# Mutating an antibody Fv against a bacterial monooxygenase

The target is a bacterial monooxygenase: MSSHPAHLTVIARFKARPGKEAIVRRELTALVAPTRAEKGCLNYDLHVSTDDPAAFLFHENWESEADLERHLQSAHVQAWRERSCELLAEPGEITRWWQTG

The starting Fv, with VH and VL each numbered sequentially: VH: EVQLVESGAEVKKPGSSVKVSCKASGGSFSWFFISWVRQAPGQGLEWMGRIYPFFNLIRYAQKFQGRVTITADESTSTAYMELSSLRSEDTAVYYCARGGADESSSTFLYWGQGTTVTVSS VL: QSALTQPASVSGSLGQSVTISCTGTSSDIGDGNYVSWYQQHPGKAPNLMIYDTKRASGVSNRFSGSKSGNTASLTISGLQAEDEADYYCSSLGDDYTTVFGGGTKLTVL

Predicted structure:
Amino acid sequence: MSSHPAHLTVIARFKARPGKEAIVRRELTALVAPTRAEKGCLNYDLHVSTDDPAAFLFHENWESEADLERHLQSAHVQAWRERSCELLAEPGEITRWWQTG
Amino acid sequence: EVQLVESGAEVKKPGSSVKVSCKASGGSFSWFFISWVRQAPGQGLEWMGRIYPFFNLIRYAQKFQGRVTITADESTSTAYMELSSLRSEDTAVYYCARGGADESSSTFLYWGQGTTVTVSS
Amino acid sequence: QSALTQPASVSGSLGQSVTISCTGTSSDIGDGNYVSWYQQHPGKAPNLMIYDTKRASGVSNRFSGSKSGNTASLTISGLQAEDEADYYCSSLGDDYTTVFGGGTKLTVL
Repeated sequence: MSSHPAHLTVIARFKARPGKEAIVRRELTALVAPTRAEKGCLNYDLHVSTDDPAAFLFHENWESEADLERHLQSAHVQAWRERSCELLAEPGEITRWWQTG
Repeated sequence: EVQLVESGAEVKKPGSSVKVSCKASGGSFSWFFISWVRQAPGQGLEWMGRIYPFFNLIRYAQKFQGRVTITADESTSTAYMELSSLRSEDTAVYYCARGGADESSSTFLYWGQGTTVTVSS
Repeated sequence: QSALTQPASVSGSLGQSVTISCTGTSSDIGDGNYVSWYQQHPGKAPNLMIYDTKRASGVSNRFSGSKSGNTASLTISGLQAEDEADYYCSSLGDDYTTVFGGGTKLTVL
């Protein structure tokens, strides 16, 4: 049986500055509802590390790269980006993946 | 459909203040920037500032810093712009504007009808 | 402080093409900054035509946008009478503030 093409998988990682963990979690959580309402968003799931309470991750799937690009230019992502430089220990990282298994 | 409806025209004296409202309908209010843009007679567009209501995240153009106050009321889906210490140079049409869901956050897809503010001595 | 520079006016004949330029700094327009274009007829609110290099929904394919270095361009082909209007570019600067160009009056001859 042939597999279907995988959707575009995105992993976004964020590291809160010391003492900013709760506000980062709150701000990242605020992205969930508006992002899940976007065209082409298949899932948008926030995680916290089991080892590091300052480490956060979004696991995301998008129907297309165009849908991801639209998301990255959205108001809710821009609002987060404007706040994040004071809240994050380092710039957030976004990586793109295709499913192979 | 997204609509932005602004409050009515105002005639003001120099030194006073004006507060313009912008009521949004037809979509989410809290998760989009509402910007204020003015246009003096025969002049170009001038961005005054914006708010992201959910975070109460506000930016002002440097020219208006100290005279402009932008607020939002999520319960009524209404943004406000107040300009104080009015001068005759503040005579303009004042627009509120919002981006679309599919466009960059830095664009203005939806515009209010404009509020004429006349400052005369 | 920063402003986008547009020519004050341009003109073209029916059926021809015109290009309106918008020049800023690297922090206004350079690589990665989105530039938008608005059309404004007298007495009306501005109307979004182009965001980055893409046409807004419902905008004629006669309108196109491009960007190179610190300059963005709006090209209108097949000029029609209704294209006579004021045109503004805008961008979001690195300080998260929006700037508009001074506007260009297009006259259709």

Every structure and effect described here is predicted, and none rests on a binding measurement.

1. VH Phe32Leu replaces a CDR-H1 ring that only grazes target Ala75. The design ranks lower than its parent, the starting Fv, and has no reliable binding pose. So little contact hardly explains the loss; the ring may instead support its own loop.

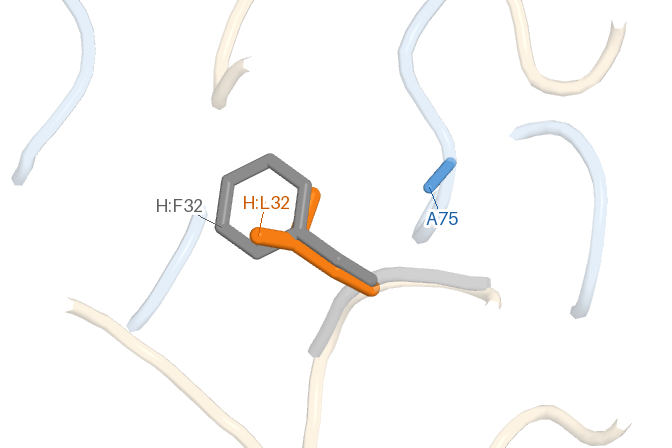
VH Phe32Leu near target Ala75, with the old side chain gray, the new one orange and the target blue. Dashes in these pictures mark polar contacts in a single prediction; the discussion ignores those that don't recur across predictions.

2. VH Arg50Gln changes a CDR-H2 residue that forms a salt bridge with target Glu82. The mutation is predicted to destabilize the complex, and the pose becomes uncertain. Neutral glutamine probably cannot make up for the missing charge pair.

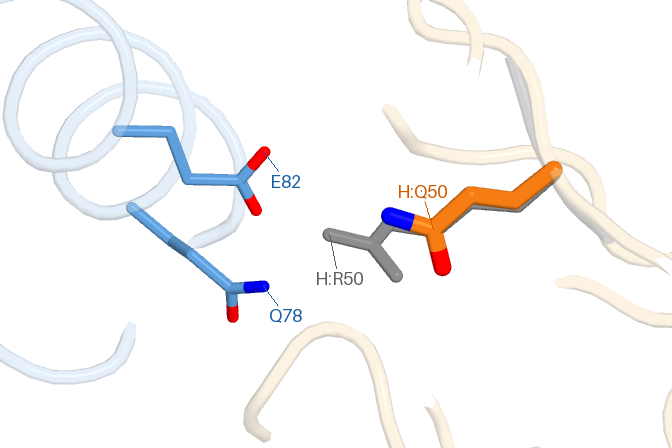
VH Arg50Gln on the parent's pose, with target Gln78 and Glu82.

3. VL Tyr96Phe removes the hydroxyl from a CDR-L3 ring lying against target Glu82. This design ranks higher and becomes the parent. The ring still meets Glu82, while VH Ser105 gains contact with target Ser74 and VH Phe55 loses target Arg83. The hydroxyl seems dispensable, though these shifts do not clearly explain the gain.

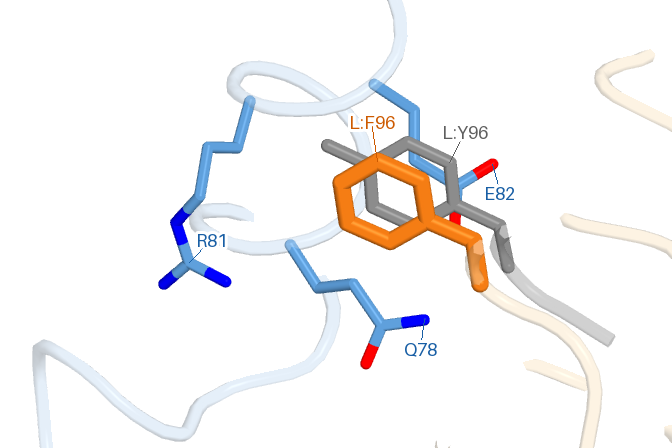
VL Tyr96Phe beside target Gln78, Arg81 and Glu82.

4. VH Ser105Glu + VL Ile29Val alters both chains. The serine, in CDR-H3, hydrogen-bonds to the backbone of target Gln73 and nestles against target Ser74 and Ala75; the isoleucine has no consistent target contact. The pair is predicted to impair binding severely, leaving no dependable pose. Glutamate may crowd this close approach, but the two effects cannot be separated.

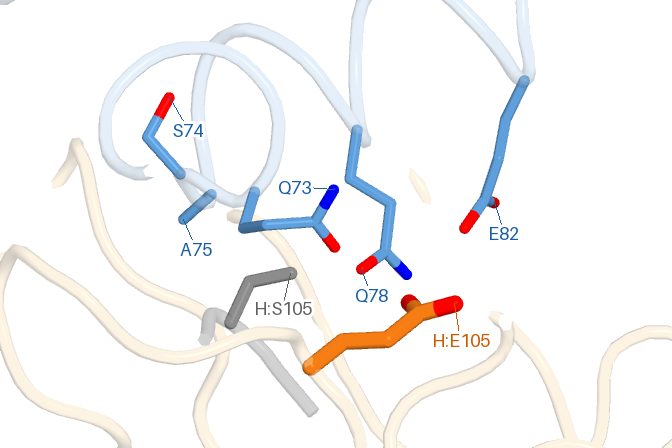
VH Ser105Glu on the parent's pose, near target Gln73, Ser74 and Ala75.

5. VH Ser105Leu puts a hydrophobic side chain in place of that same serine beside target Gln73, Ser74 and Ala75. It ranks far lower, and the Fv cannot be placed reliably. Leucine is uncharged, so bulk is a plausible problem.

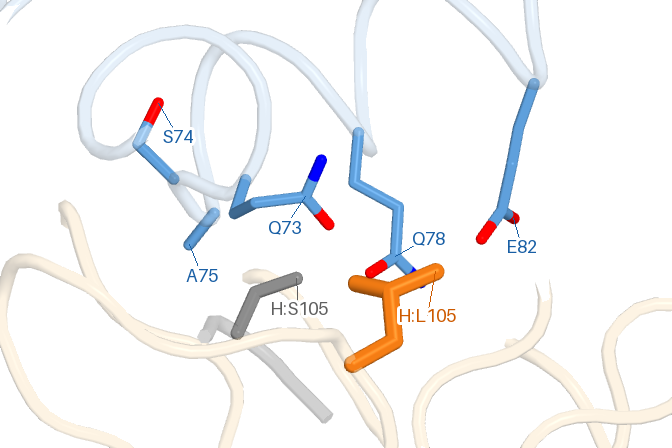
VH Ser105Leu on the parent's pose, near target Gln73, Ser74 and Ala75.

6. VH Ala101Ser + VH Asp102Ala changes two CDR-H3 neighbors: the alanine brushes target Arg70, and the aspartate rests against it. Together they are predicted to impair binding. Both new residues only skim Arg70, although VL Leu92 gains contact with target Gln78. Losing an acid beside the arginine may be the cost, but neither mutation is tested alone.

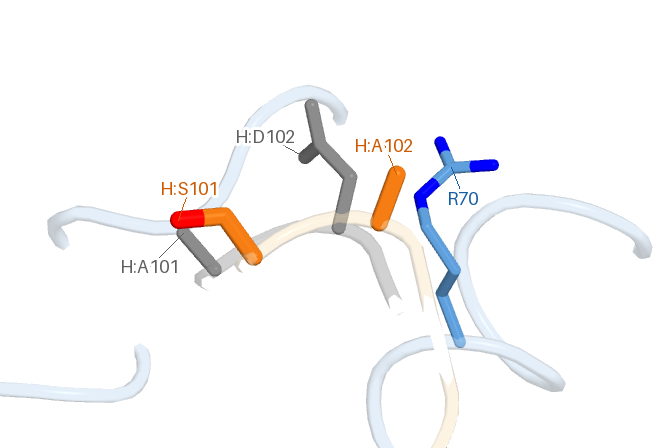
VH Ala101Ser + VH Asp102Ala beside target Arg70.

7. VH Asp102Gln + VL Phe96Leu replaces residues that contact target Arg70 and Glu82, respectively. The ranking hardly moves, and the parent stays. The Fv adopts a different pose, however, with VL Leu96 against target Ala66, Glu69 and Arg70, and VH Gln102 just reaching target Ala75. A similar rank can conceal a different interface.

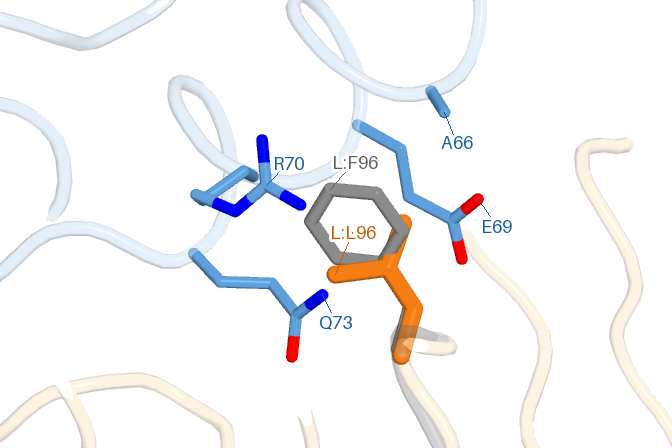
VL Phe96Leu near target Ala66, Glu69 and Arg70, with the parent laid onto the new pose.

8. VH Tyr52Trp + VH Ser105Glu enlarges both a CDR-H2 ring that covers target Ala75, His76 and Ala79 and the serine bonded to target Gln73. The design ranks far lower and lacks a convincing pose. It shares the glutamate with design 4, which casts suspicion on that residue without clearing the tryptophan.

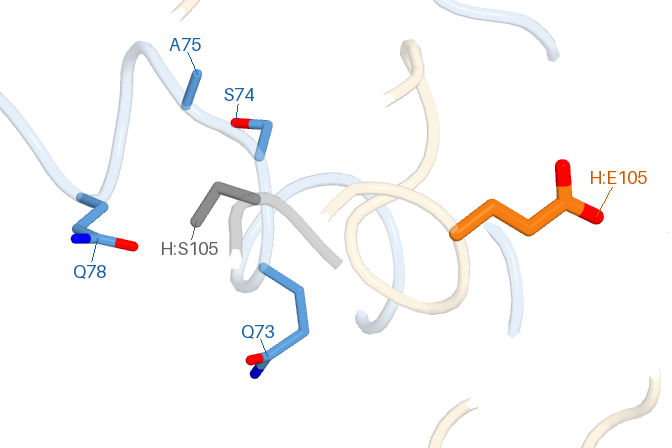
VH Ser105Glu on the parent's pose, with target Gln73, Ser74, Ala75 and Gln78.

9. VH Asp102Ala + VL Phe96Leu shortens the acid at target Arg70 and removes the ring at target Glu82. Predicted binding is about unchanged, so the parent is kept. As in design 7, the pose shifts: VL Leu96 meets target Ala66, Glu69 and Arg70, and VH Ala102 grazes target Ala75. That marginal contact may be why alanine and glutamine behave alike.

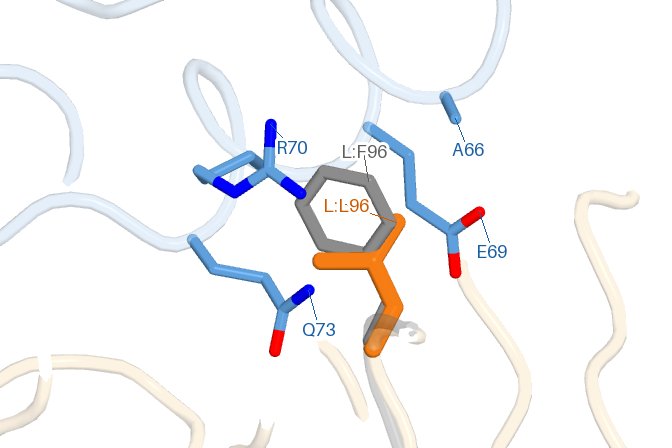
VL Phe96Leu near target Ala66, Glu69, Arg70 and Gln73, with the parent laid onto the new pose.

10. VH Ser105His introduces a polar ring where serine fits against target Gln73, Ser74 and Ala75. It is predicted to destabilize the complex greatly, and no clear pose emerges. Acidic, hydrophobic and aromatic replacements have now fared alike, pointing to size as the likely obstacle.

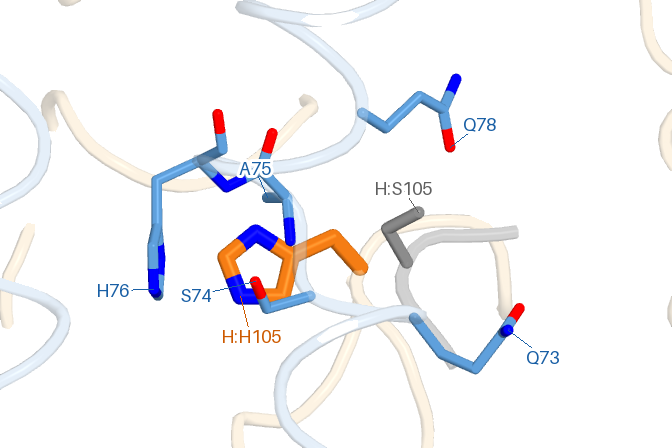
VH Ser105His on the parent's pose, along target Gln73 through His76.

11. VL Phe96Leu, on its own, exchanges the ring against target Glu82 for a branched side chain. The design ranks far lower, with its pose unresolved. The parent's arrangement appears to need a flat aromatic face here. Leucine holds level only alongside a VH Asp102 mutation, and then in another pose.

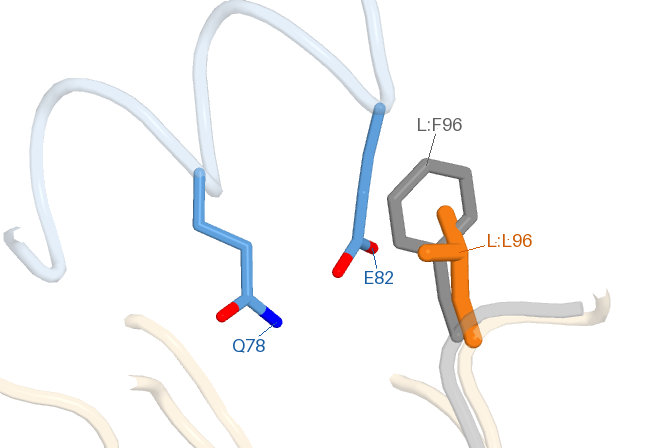
VL Phe96Leu on the parent's pose, with target Gln78 and Glu82.

12. VH Leu57Trp + VH Asp102Asn enlarges a CDR-H2 residue touching target Ala79, Glu82 and Arg83, and neutralizes the acid at target Arg70. The combination is predicted to impair binding sharply and gives no trustworthy pose. Crowding by tryptophan, the lost charge or both could be responsible.

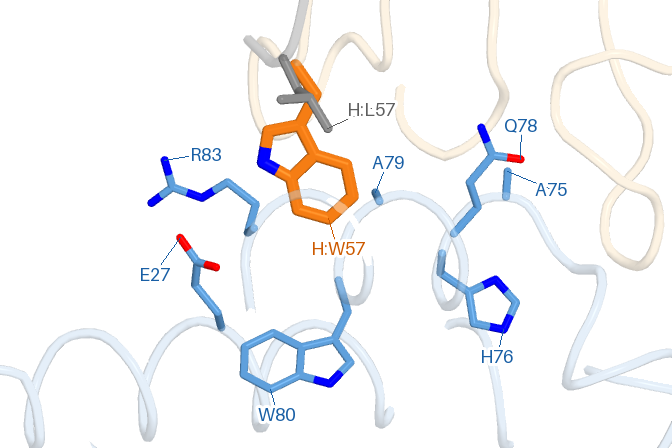
VH Leu57Trp on the parent's pose, near target Ala79, Trp80 and Arg83.

13. VH Tyr52Arg swaps the ring over target Ala75, His76 and Ala79 for a flexible, positive side chain. The result ranks far lower and has no settled pose. The small, nonpolar alanines probably suit a ring and offer little to a buried charge.

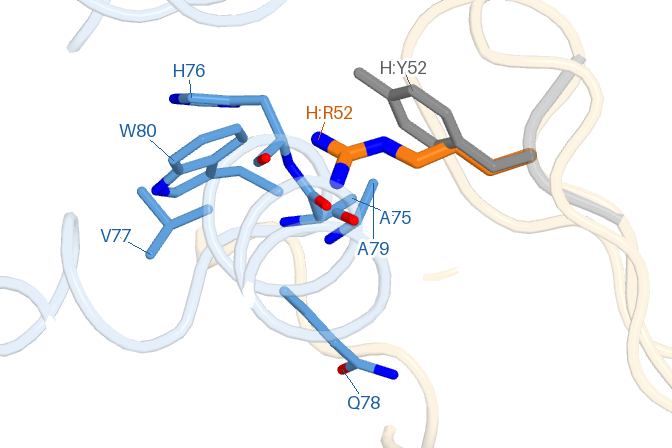
VH Tyr52Arg on the parent's pose, along target Ala75 through Trp80.

14. VH Ser105Gly removes the side chain from the residue that bonds to target Gln73 and touches target Ser74 and Ala75. It is predicted to stabilize the complex greatly, and this design becomes the parent. The backbone-to-backbone bond with Gln73 survives, while the serine's other contacts and a VL Tyr34 hydrogen bond to Gln73 go. VH Ser104 and VH Ser106 gain hydrogen bonds to target Gln78, and VH Phe55 regains target Arg83. Glycine's small size and flexibility likely let the loop settle more favorably.

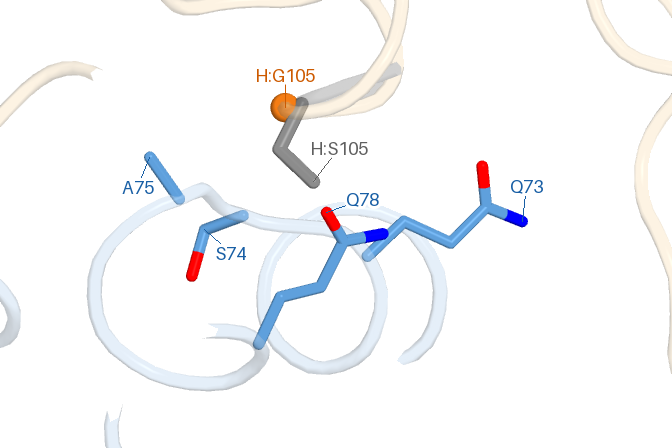
VH Ser105Gly beside target Gln73, Ser74, Ala75 and Gln78.

15. VH Phe33Ser replaces a CDR-H1 ring spanning target Ala75, Gln78 and Ala79. Against the new parent it ranks far lower, and its placement is uncertain. Serine is probably too small and polar to cover this helix face.

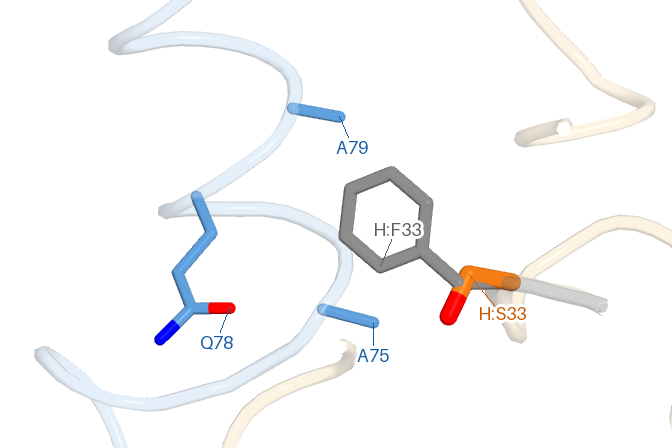
VH Phe33Ser on the parent's pose, with target Ala75, Gln78 and Ala79.

16. VH Ser28Asn + VH Phe55Ile changes a serine with no lasting target contact and a CDR-H2 ring touching target Glu27, Ala30, Ala79 and Arg83. The pair is predicted to improve binding, and both are carried forward. VH Asn28 stays unengaged, while VH Ile55 lies against Arg83 and makes a backbone hydrogen bond to it. VH Trp31, VH Phe54 and VL Leu92 gain contacts with target Ala37, Pro34 and Gln78, respectively, although VH Ser104 and VH Ser106 lose their bonds to Gln78. Isoleucine may let its neighbors sit closer, but its contribution is not isolated.

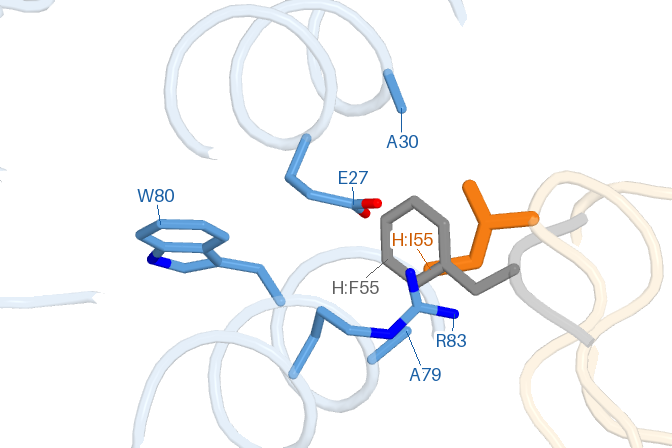
VH Phe55Ile among target Glu27, Ala30, Ala79 and Arg83.

17. VH Leu57His + VH Asp102Tyr replaces a leucine against target Ala79 and Glu82 and an aspartate now salt-bridged to target Arg70. This design ranks lower. The histidine adds a hydrogen bond to Glu82 and contact with target Arg83, and the tyrosine meets target Lys39 and Arg70. However, the salt bridge disappears, VH Ile55 lets go of Arg83, and VL Leu92 leaves target Gln78. Those losses seem to outweigh the additions.

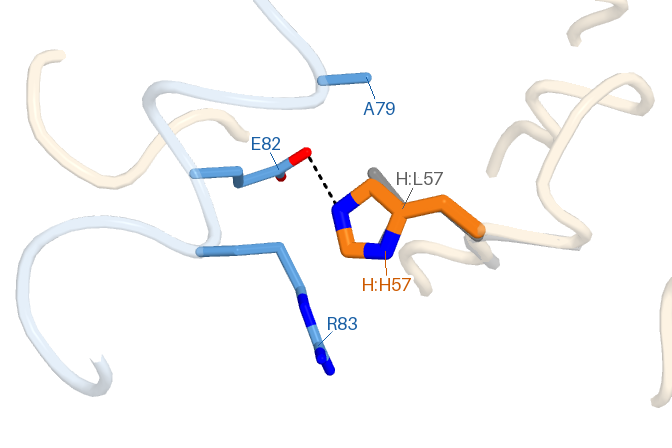
VH Leu57His beside target Ala79, Glu82 and Arg83.

18. VH Phe33Asn substitutes an amide for the ring on target Ala75, Gln78 and Ala79. The mutation is predicted to destabilize the complex severely, with no well-defined pose. As with serine, a smaller polar group apparently cannot replace the ring's broad nonpolar surface.

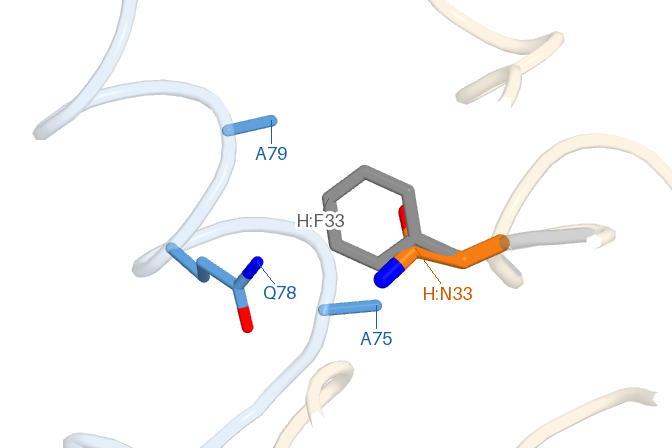
VH Phe33Asn on the parent's pose, with target Ala75, Gln78 and Ala79.

The best overall is design 16, carrying VH Ser28Asn + VH Phe55Ile + VH Ser105Gly + VL Tyr96Phe. It ranks far higher than the starting Fv, and its interface is predicted with confidence.

Its sequence is: VH: EVQLVESGAEVKKPGSSVKVSCKASGGNFSWFFISWVRQAPGQGLEWMGRIYPFINLIRYAQKFQGRVTITADESTSTAYMELSSLRSEDTAVYYCARGGADESGSTFLYWGQGTTVTVSS VL: QSALTQPASVSGSLGQSVTISCTGTSSDIGDGNYVSWYQQHPGKAPNLMIYDTKRASGVSNRFSGSKSGNTASLTISGLQAEDEADYYCSSLGDDFTTVFGGGTKLTVL

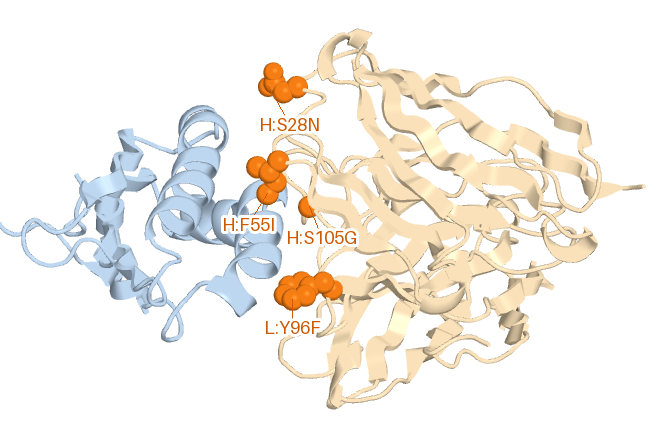
The final complex, with the target pale blue, the Fv pale orange and the mutated side chains as orange spheres.

For this target, the predictions favor aromatic cover over alanine-rich helical surfaces. VH Phe33 and VH Tyr52 share target Ala75 and Ala79, while VH Trp31 and VH Phe54, neither of them varied, cover the patch around target Pro34. Charge pairs accompany this packing: VH Arg50 and VH Arg59 with target Glu82, and VH Asp102 with target Arg70.

They also favor glycine at VH 105, where the backbone meets target Gln73, and phenylalanine at VL 96, against target Arg81 and Glu82. Aliphatic side chains appear to suit VH 55 and VH 57, near target Arg83 and Glu82, though that evidence comes from paired mutations. The changes to avoid, on these predictions, are bulk at VH 105, small polar residues at VH 33, arginine at VH 52, a lone swap to leucine at VH 32 or VL 96, and loss of the positive charge at VH 50.